# Fitting a nanobody to a nucleotidyl transferase domain

How does a binder grip a surface where oily side chains lie among carboxylates? Covering the hydrophobic groups is favorable, but burying an acid without a hydrogen-bonding partner is costly. That is the problem posed by this site on a polymerase nucleotidyl transferase domain-containing protein from Candidatus Doudnabacteria.

Target sequence: MLTLEEIKKRAIPILKKNDVEFAGIFGSYARGEAGPDSDVDLIVRFGKSANEKSLLDIIHLENELTDAFGTKTDLATEDELHPMIKPQVEKDLVPIYGKR

Starting nanobody: QVQLVESGGGLVQPGGSLRLSCAASGSIFSINPRGWYRQAPGKQRELVAHIGSGDFRLYADSVKGRFTISRDNAKNTVYLQMNSLKPEDTAVYYCNEPEGGHFRGLRSNPEGYGSWGQGTQVTVSS

The predicted pose of the binder on its target:
């Protein structure tokens, strides 16, 4: 199981390469409740290329992060969060890259 | 409980256009994320287009540039404008609102989850 610091270290080059302007961890890793089988839950905001991203682009980014972490990664943009859960995610959020 | 009703499907020639509508009722927020999925006979249901609560739109590669998802929050309705239709677009199209109690990633749930409409048939044939 990776630490938050190791997740940050491994994520940054991948996030830069994919035009990510901001990323944060939420869920069990952010709350310190992660176990060996826990997914890494990641929120991102893309930069100038946001409107150029396709579904496969998002899948490839998730796969690259999963490979780097050795653990399944669930990626979302802030817009994808259901309004019902968004406040709790924002409370848990641990920024790892970029400016909010 | 959210109820989703699709309309606008039909039979169209290759190269034609259709506009699908998905009216939602019972949703607390008109800005809830929505998706259009499709299922052809013998295939898994697949994401076609997704619209977030803000300006983010996401498209399957096979439809990008031809389909446009949009919303009218005052009417709690989401649209799918389908242009330059091809025979491979033939499917039942479903409107979806993801479950609001917890997050599930699009990659982890390629067939989608949450609330669904009844579906509307789109057939592209000469």
């Amino acid at each position: 199981m990776l630490t938050l610091e190791e997740i940050k270290k491994r994520a940054i080059p991948i996030l830069k390469k994919n035009d990510v302007e901001f990323a944060g961890i939420f869920g069990s890793y952010a709350r310190g409740e992660a176990g060996p089988d826990s997914d890494v839950d990641l929120i991102v905001r893309f930069g100038k290329s946001a409107n150029e991203k396709s579904l496969l682009d998002i899948i490839h980014l998730e796969n690259e992060l999963t490979d780097a972490f050795g653990t399944k990664t669930d990626l979302a943009t802030e817009d994808e969060l259901h309004p019902m859960i968004k406040p709790q995610v924002e409370k848990d959020l641990v920024p790892i890259y970029g400016k909010r | 409980q959210v109820q989703l009703v699709e309309s606008g499907g039909g039979l169209v020639q290759p190269g034609g256009s259709l506009r699908l509508s998905c009216a939602a009722s019972g949703s607390i927020f008109s800005i809830n994320p929505r998706g259009w999925y499709r299922q052809a006979p013998g295939k898994q249901r697949e994401l076609v287009a997704h619209i977030g609560s803000g300006d983010f739109r996401l498209y399957a590669d096979s439809v990008k540039g031809r389909f446009t998802i949009s919303r009218d929050n005052a009417k709690n309705t989401v649209y799918l404008q389908m242009n330059s239709l091809k025979p491979e677009d033939t499917a039942v199209y479903y409107c979806n609102e993801p479950e609001g109690g917890h997050f599930r990633g699009l990659r982890s749930n390629p067939e989608g989850y949450g609330s669904w409409g009844q579906g509307t048939q789109v057939t592209v044939s000469s």

Every structure and outcome here is computed, not measured. Numbering runs sequentially along each chain, without an antibody scheme. Each variant changes the nanobody and is compared with the running best, initially the starting design.

## 1. Asp55→Gly/Ser108→Asn

In CDR2, Asp55's backbone hydrogen-bonds to the target's Asp79; in CDR3, Ser108 bonds to the target's Lys72 and Asp74. Is predicted binding up, down or flat?

Result: Sharply down, with no reliable placement on the target. Glycine may loosen the loop, or asparagine may misfit serine's partners.

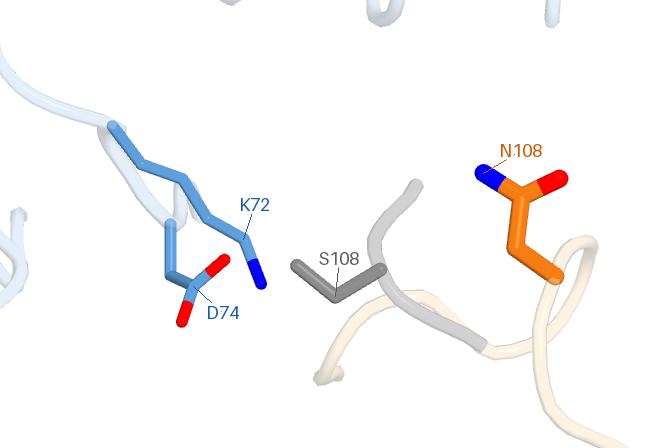
Ser108→Asn near Lys72 and Asp74, with the old side chain gray, the new orange and target residues blue. Throughout, dashed lines are the polar contacts of just the one model drawn; the description keeps to bonds found in a majority of the models.

## 2. Gly52→Met/Ser108→Trp

Gly52 of CDR2 grazes the target's Asp79, and Ser108 bonds to its Lys72 and Asp74. What is the predicted binding outcome?

Result: A large reduction, and the binding geometry is uncertain. Either bulky replacement could crowd the interface.

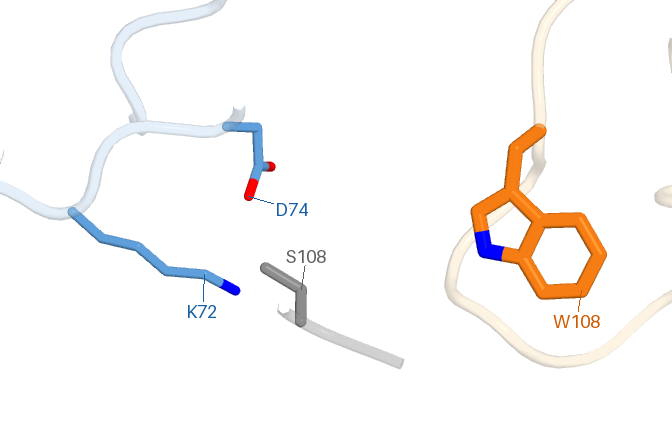
Ser108→Trp near the target's Lys72 and Asp74.

## 3. Ile31→Ser/Phe56→Lys

Ile31 of CDR1 rests on the target's Pro83. Phe56 of CDR2 covers target residues Thr77, Asp79 and Glu80, its backbone bonding to Asp79. Would this be a stronger or weaker candidate?

Result: Much weaker, the prediction suggests, with no dependable pose. Lysine's charge may suit nearby acids, but it cannot reproduce a ring's flat surface.

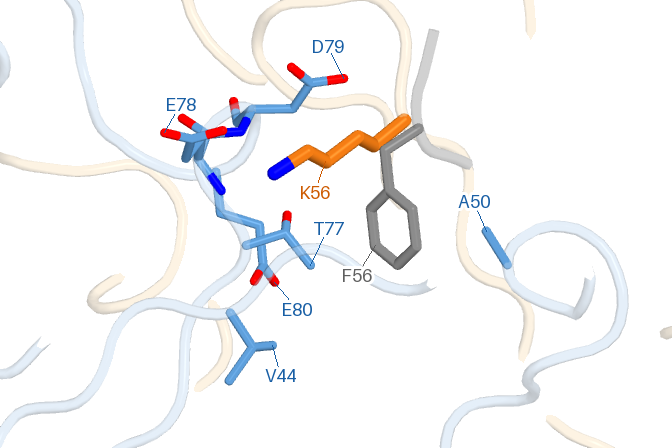
Phe56→Lys near the target's Thr77, Asp79 and Glu80.

## 4. Gly52→Tyr/Asp55→Asn/Tyr59→Asn

Gly52 and Asp55 meet the target's Asp79, while Tyr59, also in CDR2, bonds backbone to backbone with its Leu55. Does modelled binding go up, down or stay flat?

Result: Far down, without a settled pose. Backbone bonds depend on loop shape, which any of these changes might disturb.

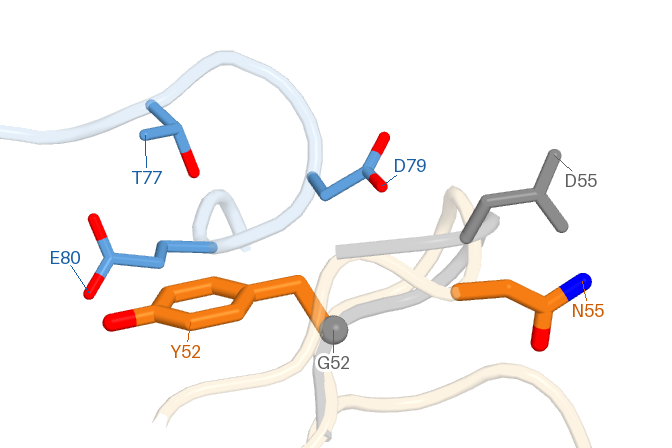
Gly52→Tyr/Asp55→Asn near the target's Thr77, Asp79 and Glu80.

## 5. Leu58→Tyr/Tyr59→Phe

Leu58 of CDR2 nestles against the target's Ser54, Leu55 and Ile58, beside Tyr59's backbone bond. What happens to predicted binding?

Result: A large reduction, leaving the placement unclear. A ring at 58 may be too big, though Tyr59's lost hydroxyl could also matter.

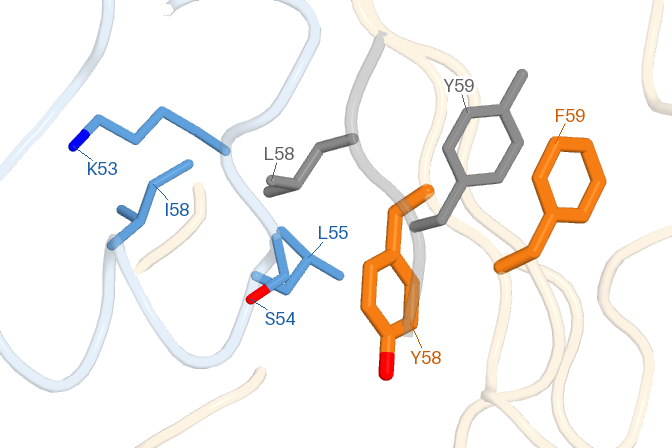
Leu58→Tyr/Tyr59→Phe near the target's Ser54, Leu55 and Ile58.

## 6. Gly100→Thr/Gly101→Asp

Both CDR3 glycines skim the target's Met84 and Ile85, and Gly100 also brushes its His82. Stronger candidate or weaker?

Result: Neither; it is predicted to be equivalent, so the glycines stay. Thr100 leans on His82, while Asp101 finds no lasting partner, apparently adding little.

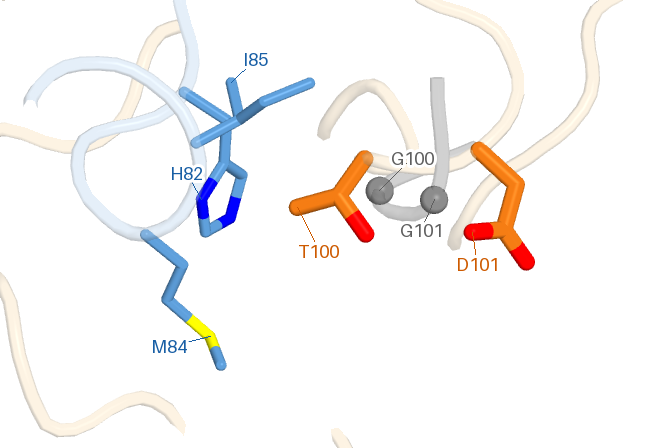
Gly100→Thr/Gly101→Asp near the target's His82, Met84 and Ile85.

## 7. Pro33→Ser/Leu58→Phe/Arg107→Leu

Pro33 of CDR1 touches the target's Glu80 and His82, and Leu58 its Ser54, Leu55 and Ile58. Arg107 of CDR3 forms a salt bridge with target Glu62 and bonds to Asn63. Predicted binding: up, down or flat?

Result: Down, with an uncertain pose. Lost proline rigidity, crowding at 58 or the missing polar partner for Glu62 could each contribute.

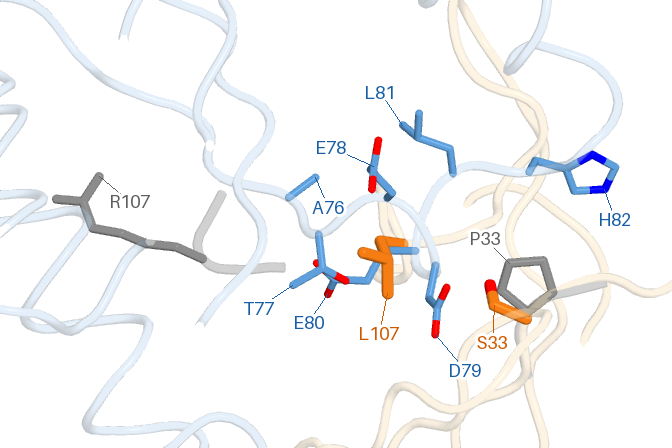
Arg107→Leu/Pro33→Ser, shown with target residues Ala76 through His82.

## 8. Gly52→Tyr/Gly54→Asp/Gly105→Phe

Gly52 grazes the target's Asp79, Gly54 bonds to it through the backbone, and Gly105 of CDR3 brushes target Asp74. What outcome is expected for binding?

Result: A large reduction, with no trustworthy pose. Asp54 may repel Asp79, and the rings may lack room.

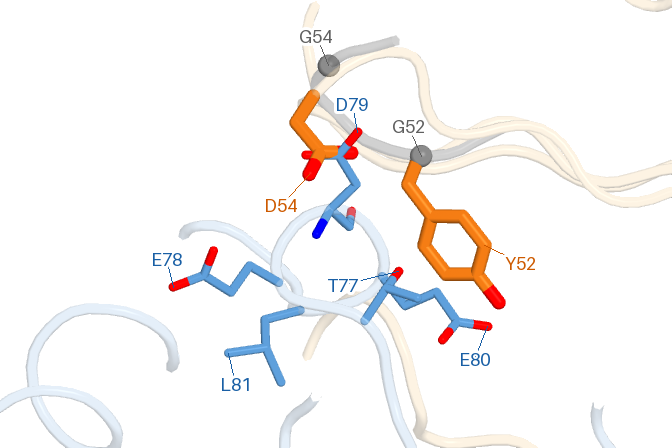
Gly54→Asp/Gly52→Tyr near target residues Thr77 through Leu81.

## 9. Pro33→Ala/Phe56→Leu

Pro33 lies against the target's Glu80 and His82, and Phe56 against its Thr77, Asp79 and Glu80. Is this candidate stronger or weaker?

Result: Much weaker by prediction, and not reliably positioned. Hydrophobic character alone may be unable to replace the shapes of these rings.

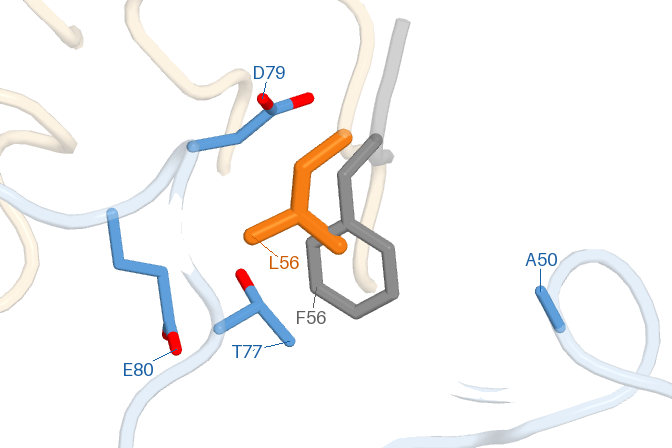
Phe56→Leu near the target's Thr77, Asp79 and Glu80.

## 10. Asp55→Asn/Phe56→Asn/Gly100→Leu

Asp55 and Phe56 hold the target's Asp79 through their backbones; Gly100 lightly meets its His82, Met84 and Ile85. Is computed binding up, down or flat?

Result: Steeply down, with no clear placement. Losing Phe56's ring is a plausible cause, though it is not isolated.

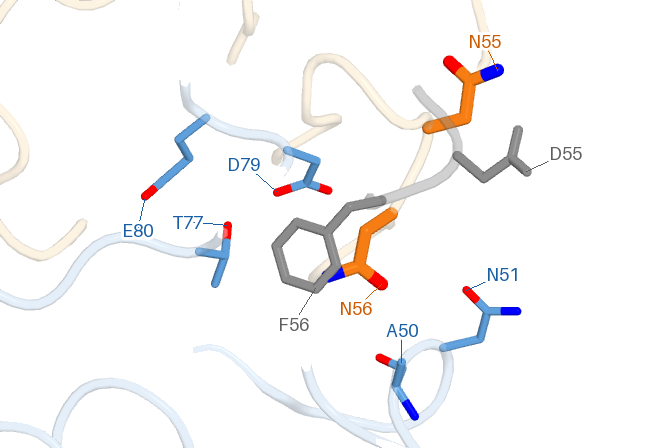
Phe56→Asn/Asp55→Asn near the target's Thr77, Asp79 and Glu80.

## 11. Ile28→Trp/Phe103→Lys

Ile28 of CDR1 has no lasting target contact. Phe103 of CDR3 sits against the target's Phe26, Asp74, Ala76 and Leu81. What is the modelled effect on binding?

Result: A reduction, and the pose is doubtful. Lysine probably suits this largely hydrophobic patch poorly.

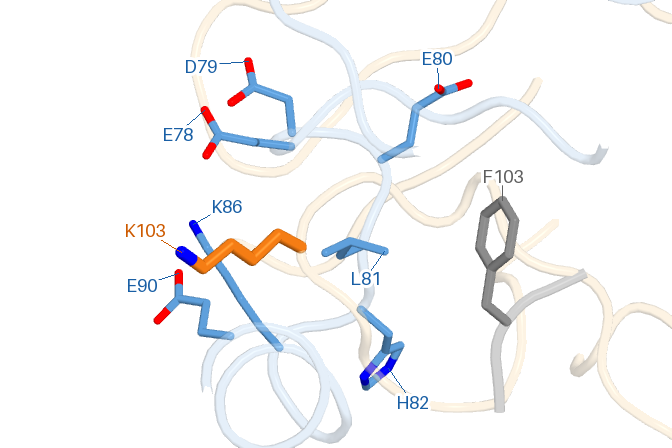
Phe103→Lys near the target's Glu80, Leu81 and His82.

## 12. Ile31→Asp/Gly101→Phe

Ile31 rests on the target's Pro83, and Gly101 skims its Met84 and Ile85. Would the candidate be stronger or weaker?

Result: Stronger, the prediction suggests, and it becomes the running best. Asp31 makes no steady contact, but Phe101 reaches the target's Phe26, Glu80 and Leu81. The pose shifts: the nanobody's His50 and His102 bond to target Glu80 and Asp41, respectively, while its Asn32 and Pro33 lose their hold on His82. Covering hydrophobic surface likely helps, although the two changes cannot be separated.

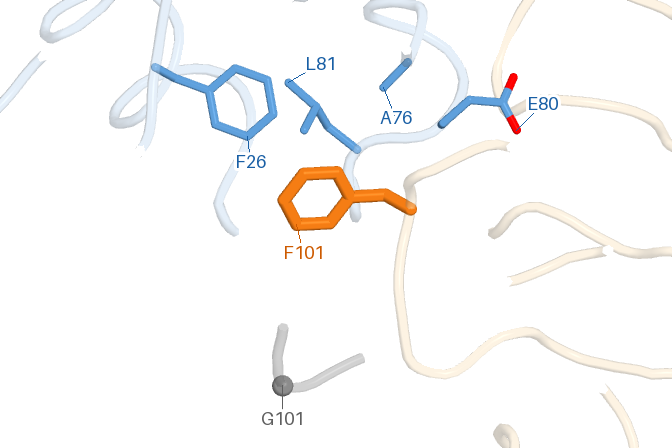
Gly101→Phe near the target's Phe26, Ala76, Glu80 and Leu81.

## 13. Gly54→Asn/His102→Leu/Phe103→Gly

Gly54 bonds to the target's Asp79 and His102 to its Asp41. Phe103 now touches target Ile58, Leu75, Ala76, Thr77 and Glu80, pairing backbones with Leu75. Is expected binding up, down or flat?

Result: Far down, without a dependable pose. Removing Phe103's ring probably leaves a gap, though the other changes may contribute.

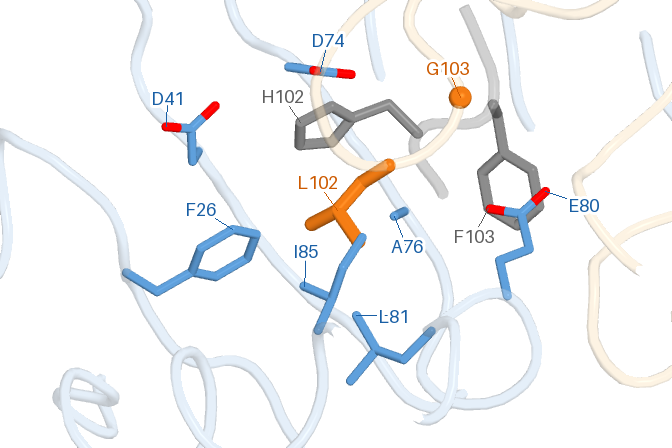
His102→Leu/Phe103→Gly near the target's Asp41, Asp74 and Ala76.

## 14. Phe56→Tyr/Arg104→Tyr

Phe56 now meets the target's Phe46, Thr77 and Asp79. Arg104 of CDR3 forms salt bridges with target Glu62 and Asp74, despite lying near positive Lys72. What is the predicted outcome?

Result: A large reduction in binding, with placement unresolved. Tyr104 cannot balance the acids' charge, and Tyr56's hydroxyl may not fit.

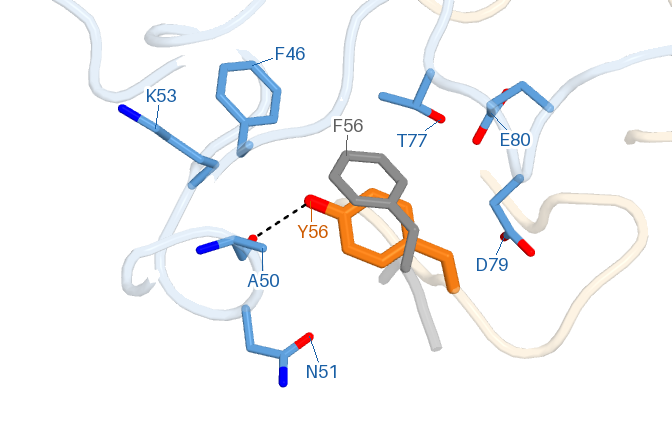
Phe56→Tyr near the target's Phe46, Thr77 and Asp79.

## 15. Gly52→His/Arg57→Gln

Gly52 grazes the target's Asp79 and Glu80; in the same loop, Arg57's backbone bonds to target Asn51. A stronger or weaker candidate?

Result: Much weaker as modelled, with no convincing pose. Every variant enlarging Gly52 fares badly, suggesting tight space, though none changes it alone.

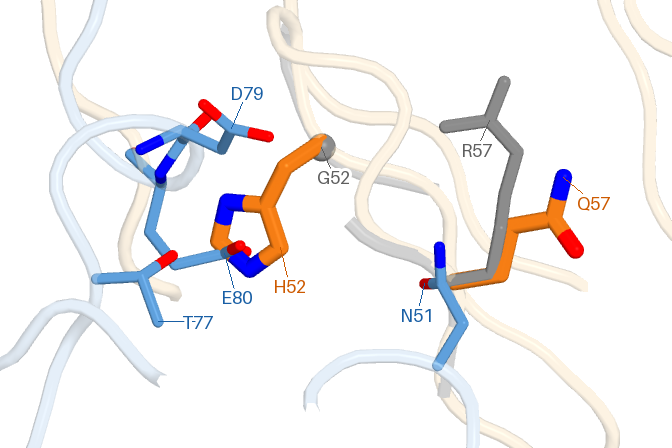
Arg57→Gln/Gly52→His near the target's Asn51, Asp79 and Glu80.

## 16. Arg107→Tyr

Arg107 lies against the target's Ile59 and forms a salt bridge with its Glu62. Predicted binding: up, down or flat?

Result: Up, giving a new running best. Tyr107 covers target Leu55 and Ile59 and hydrogen-bonds to Glu62. Elsewhere, the nanobody's Pro33 and Pro98 engage target His82. Tyrosine seems to serve both the helix's oily face and its acid, which the leucine in variant 7 could not.

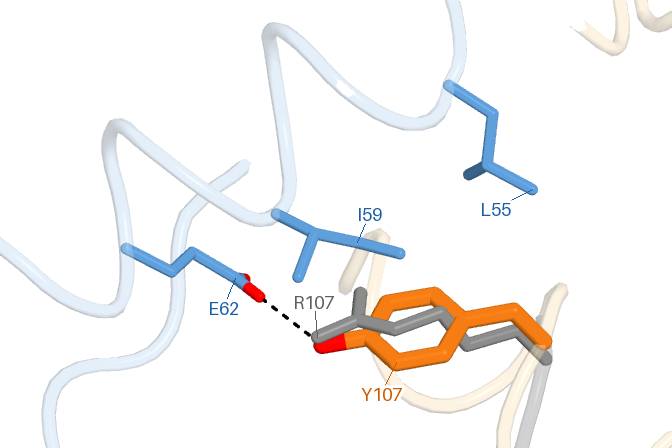
Arg107→Tyr near the target's Leu55, Ile59 and Glu62.

## 17. Phe29→Ile/Phe101→Leu/Arg104→Leu

Phe29 of CDR1 covers the target's Pro83 and Met84, and Phe101 its Phe26, Glu80, Leu81 and Ile85. Arg104 bridges target Glu62 and Asp74. What happens to computed binding?

Result: A large reduction. On the target, Ile29 keeps only Pro83, Leu101 keeps only Phe26, and Leu104 meets Ile58. The lost salt bridges and thinner packing probably both cost something.

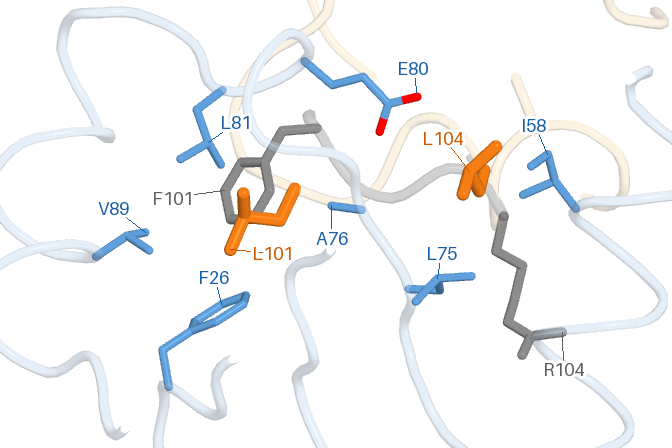
Phe101→Leu/Arg104→Leu near the target's Phe26, Ile58 and Leu81.

## 18. Asn32→Tyr/His102→Thr/Asn109→Ala

Asn32 of CDR1 brushes the target's His82 and Pro83. His102 touches target Phe26 and Asp74 and bonds to Asp41, while Asn109 of CDR3 has no steady partner. Stronger or weaker?

Result: Stronger by prediction, and this becomes the running best. Tyr32 settles against His82 and Pro83, Thr102 keeps only Asp74, and Ala109 stays free. The nanobody's Phe29 gains contact with His82 as Pro33 and Pro98 lose it. Added aromatic packing may explain the gain, but no change is isolated.

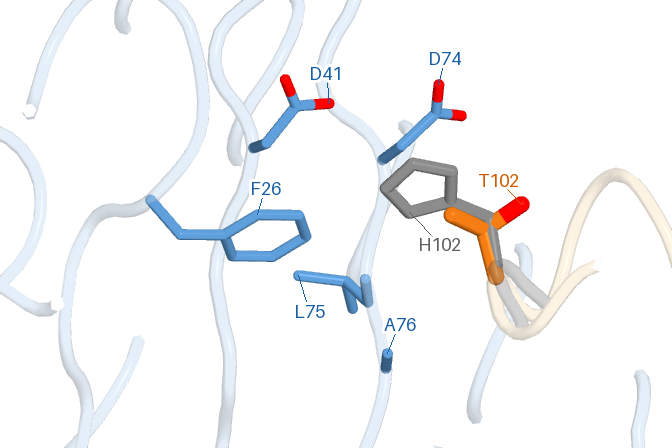
His102→Thr near the target's Phe26, Asp41 and Asp74.

## 19. Phe101→Val

Phe101 contacts the target's Phe26, Ala76, Glu80, Leu81 and Ile85. Is modelled binding up, down or flat?

Result: Flat, so Phe101 stays. Valine retains Phe26, Glu80 and Leu81, which apparently suffices. The loss in variant 17 is therefore hard to blame simply on removing this ring.

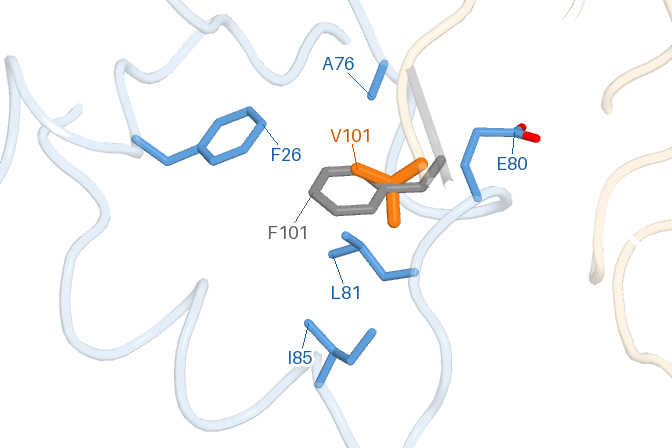
Phe101→Val near the target's Phe26, Glu80 and Leu81.

## What this target wants

The overall best is variant 18, carrying Ile31→Asp/Asn32→Tyr/Gly101→Phe/His102→Thr/Arg107→Tyr/Asn109→Ala. It is predicted to bind far better than the starting design, with a confidently modelled interface.

Final nanobody: QVQLVESGGGLVQPGGSLRLSCAASGSIFSDYPRGWYRQAPGKQRELVAHIGSGDFRLYADSVKGRFTISRDNAKNTVYLQMNSLKPEDTAVYYCNEPEGFTFRGLYSAPEGYGSWGQGTQVTVSS

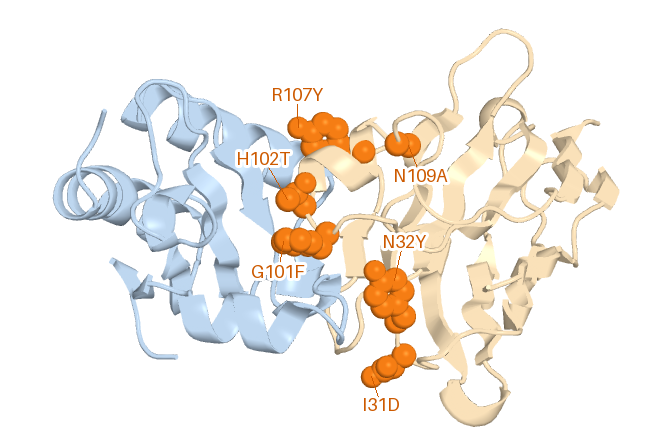
The final complex, with the target pale blue, the nanobody pale orange and changed side chains as orange spheres.

In CDR3, the predictions favor phenylalanine or valine at 101, against the target's Phe26 and Leu81, and Phe103 along the strand at target Leu75. They favor Arg104 between the target's Glu62 and Asp74, and tyrosine at 107, where one side chain meets both hydrophobic helix surface and an acid. In CDR1, they favor aromatic Phe29 and Tyr32 over the target's His82 and Pro83.

In CDR2, they favor preserving the backbone bonds from residues 53–56 to the target's Asp79 and from Tyr59 to its Leu55, with Phe56 and Leu58 supplying the packing. They disfavor side chains at Gly52 or Gly54, rings at 58, and replacing Pro33, Asp55, Phe56, Phe103 or Arg104. Those cautions all come from combined changes, so they are less certain than the preference for Tyr107.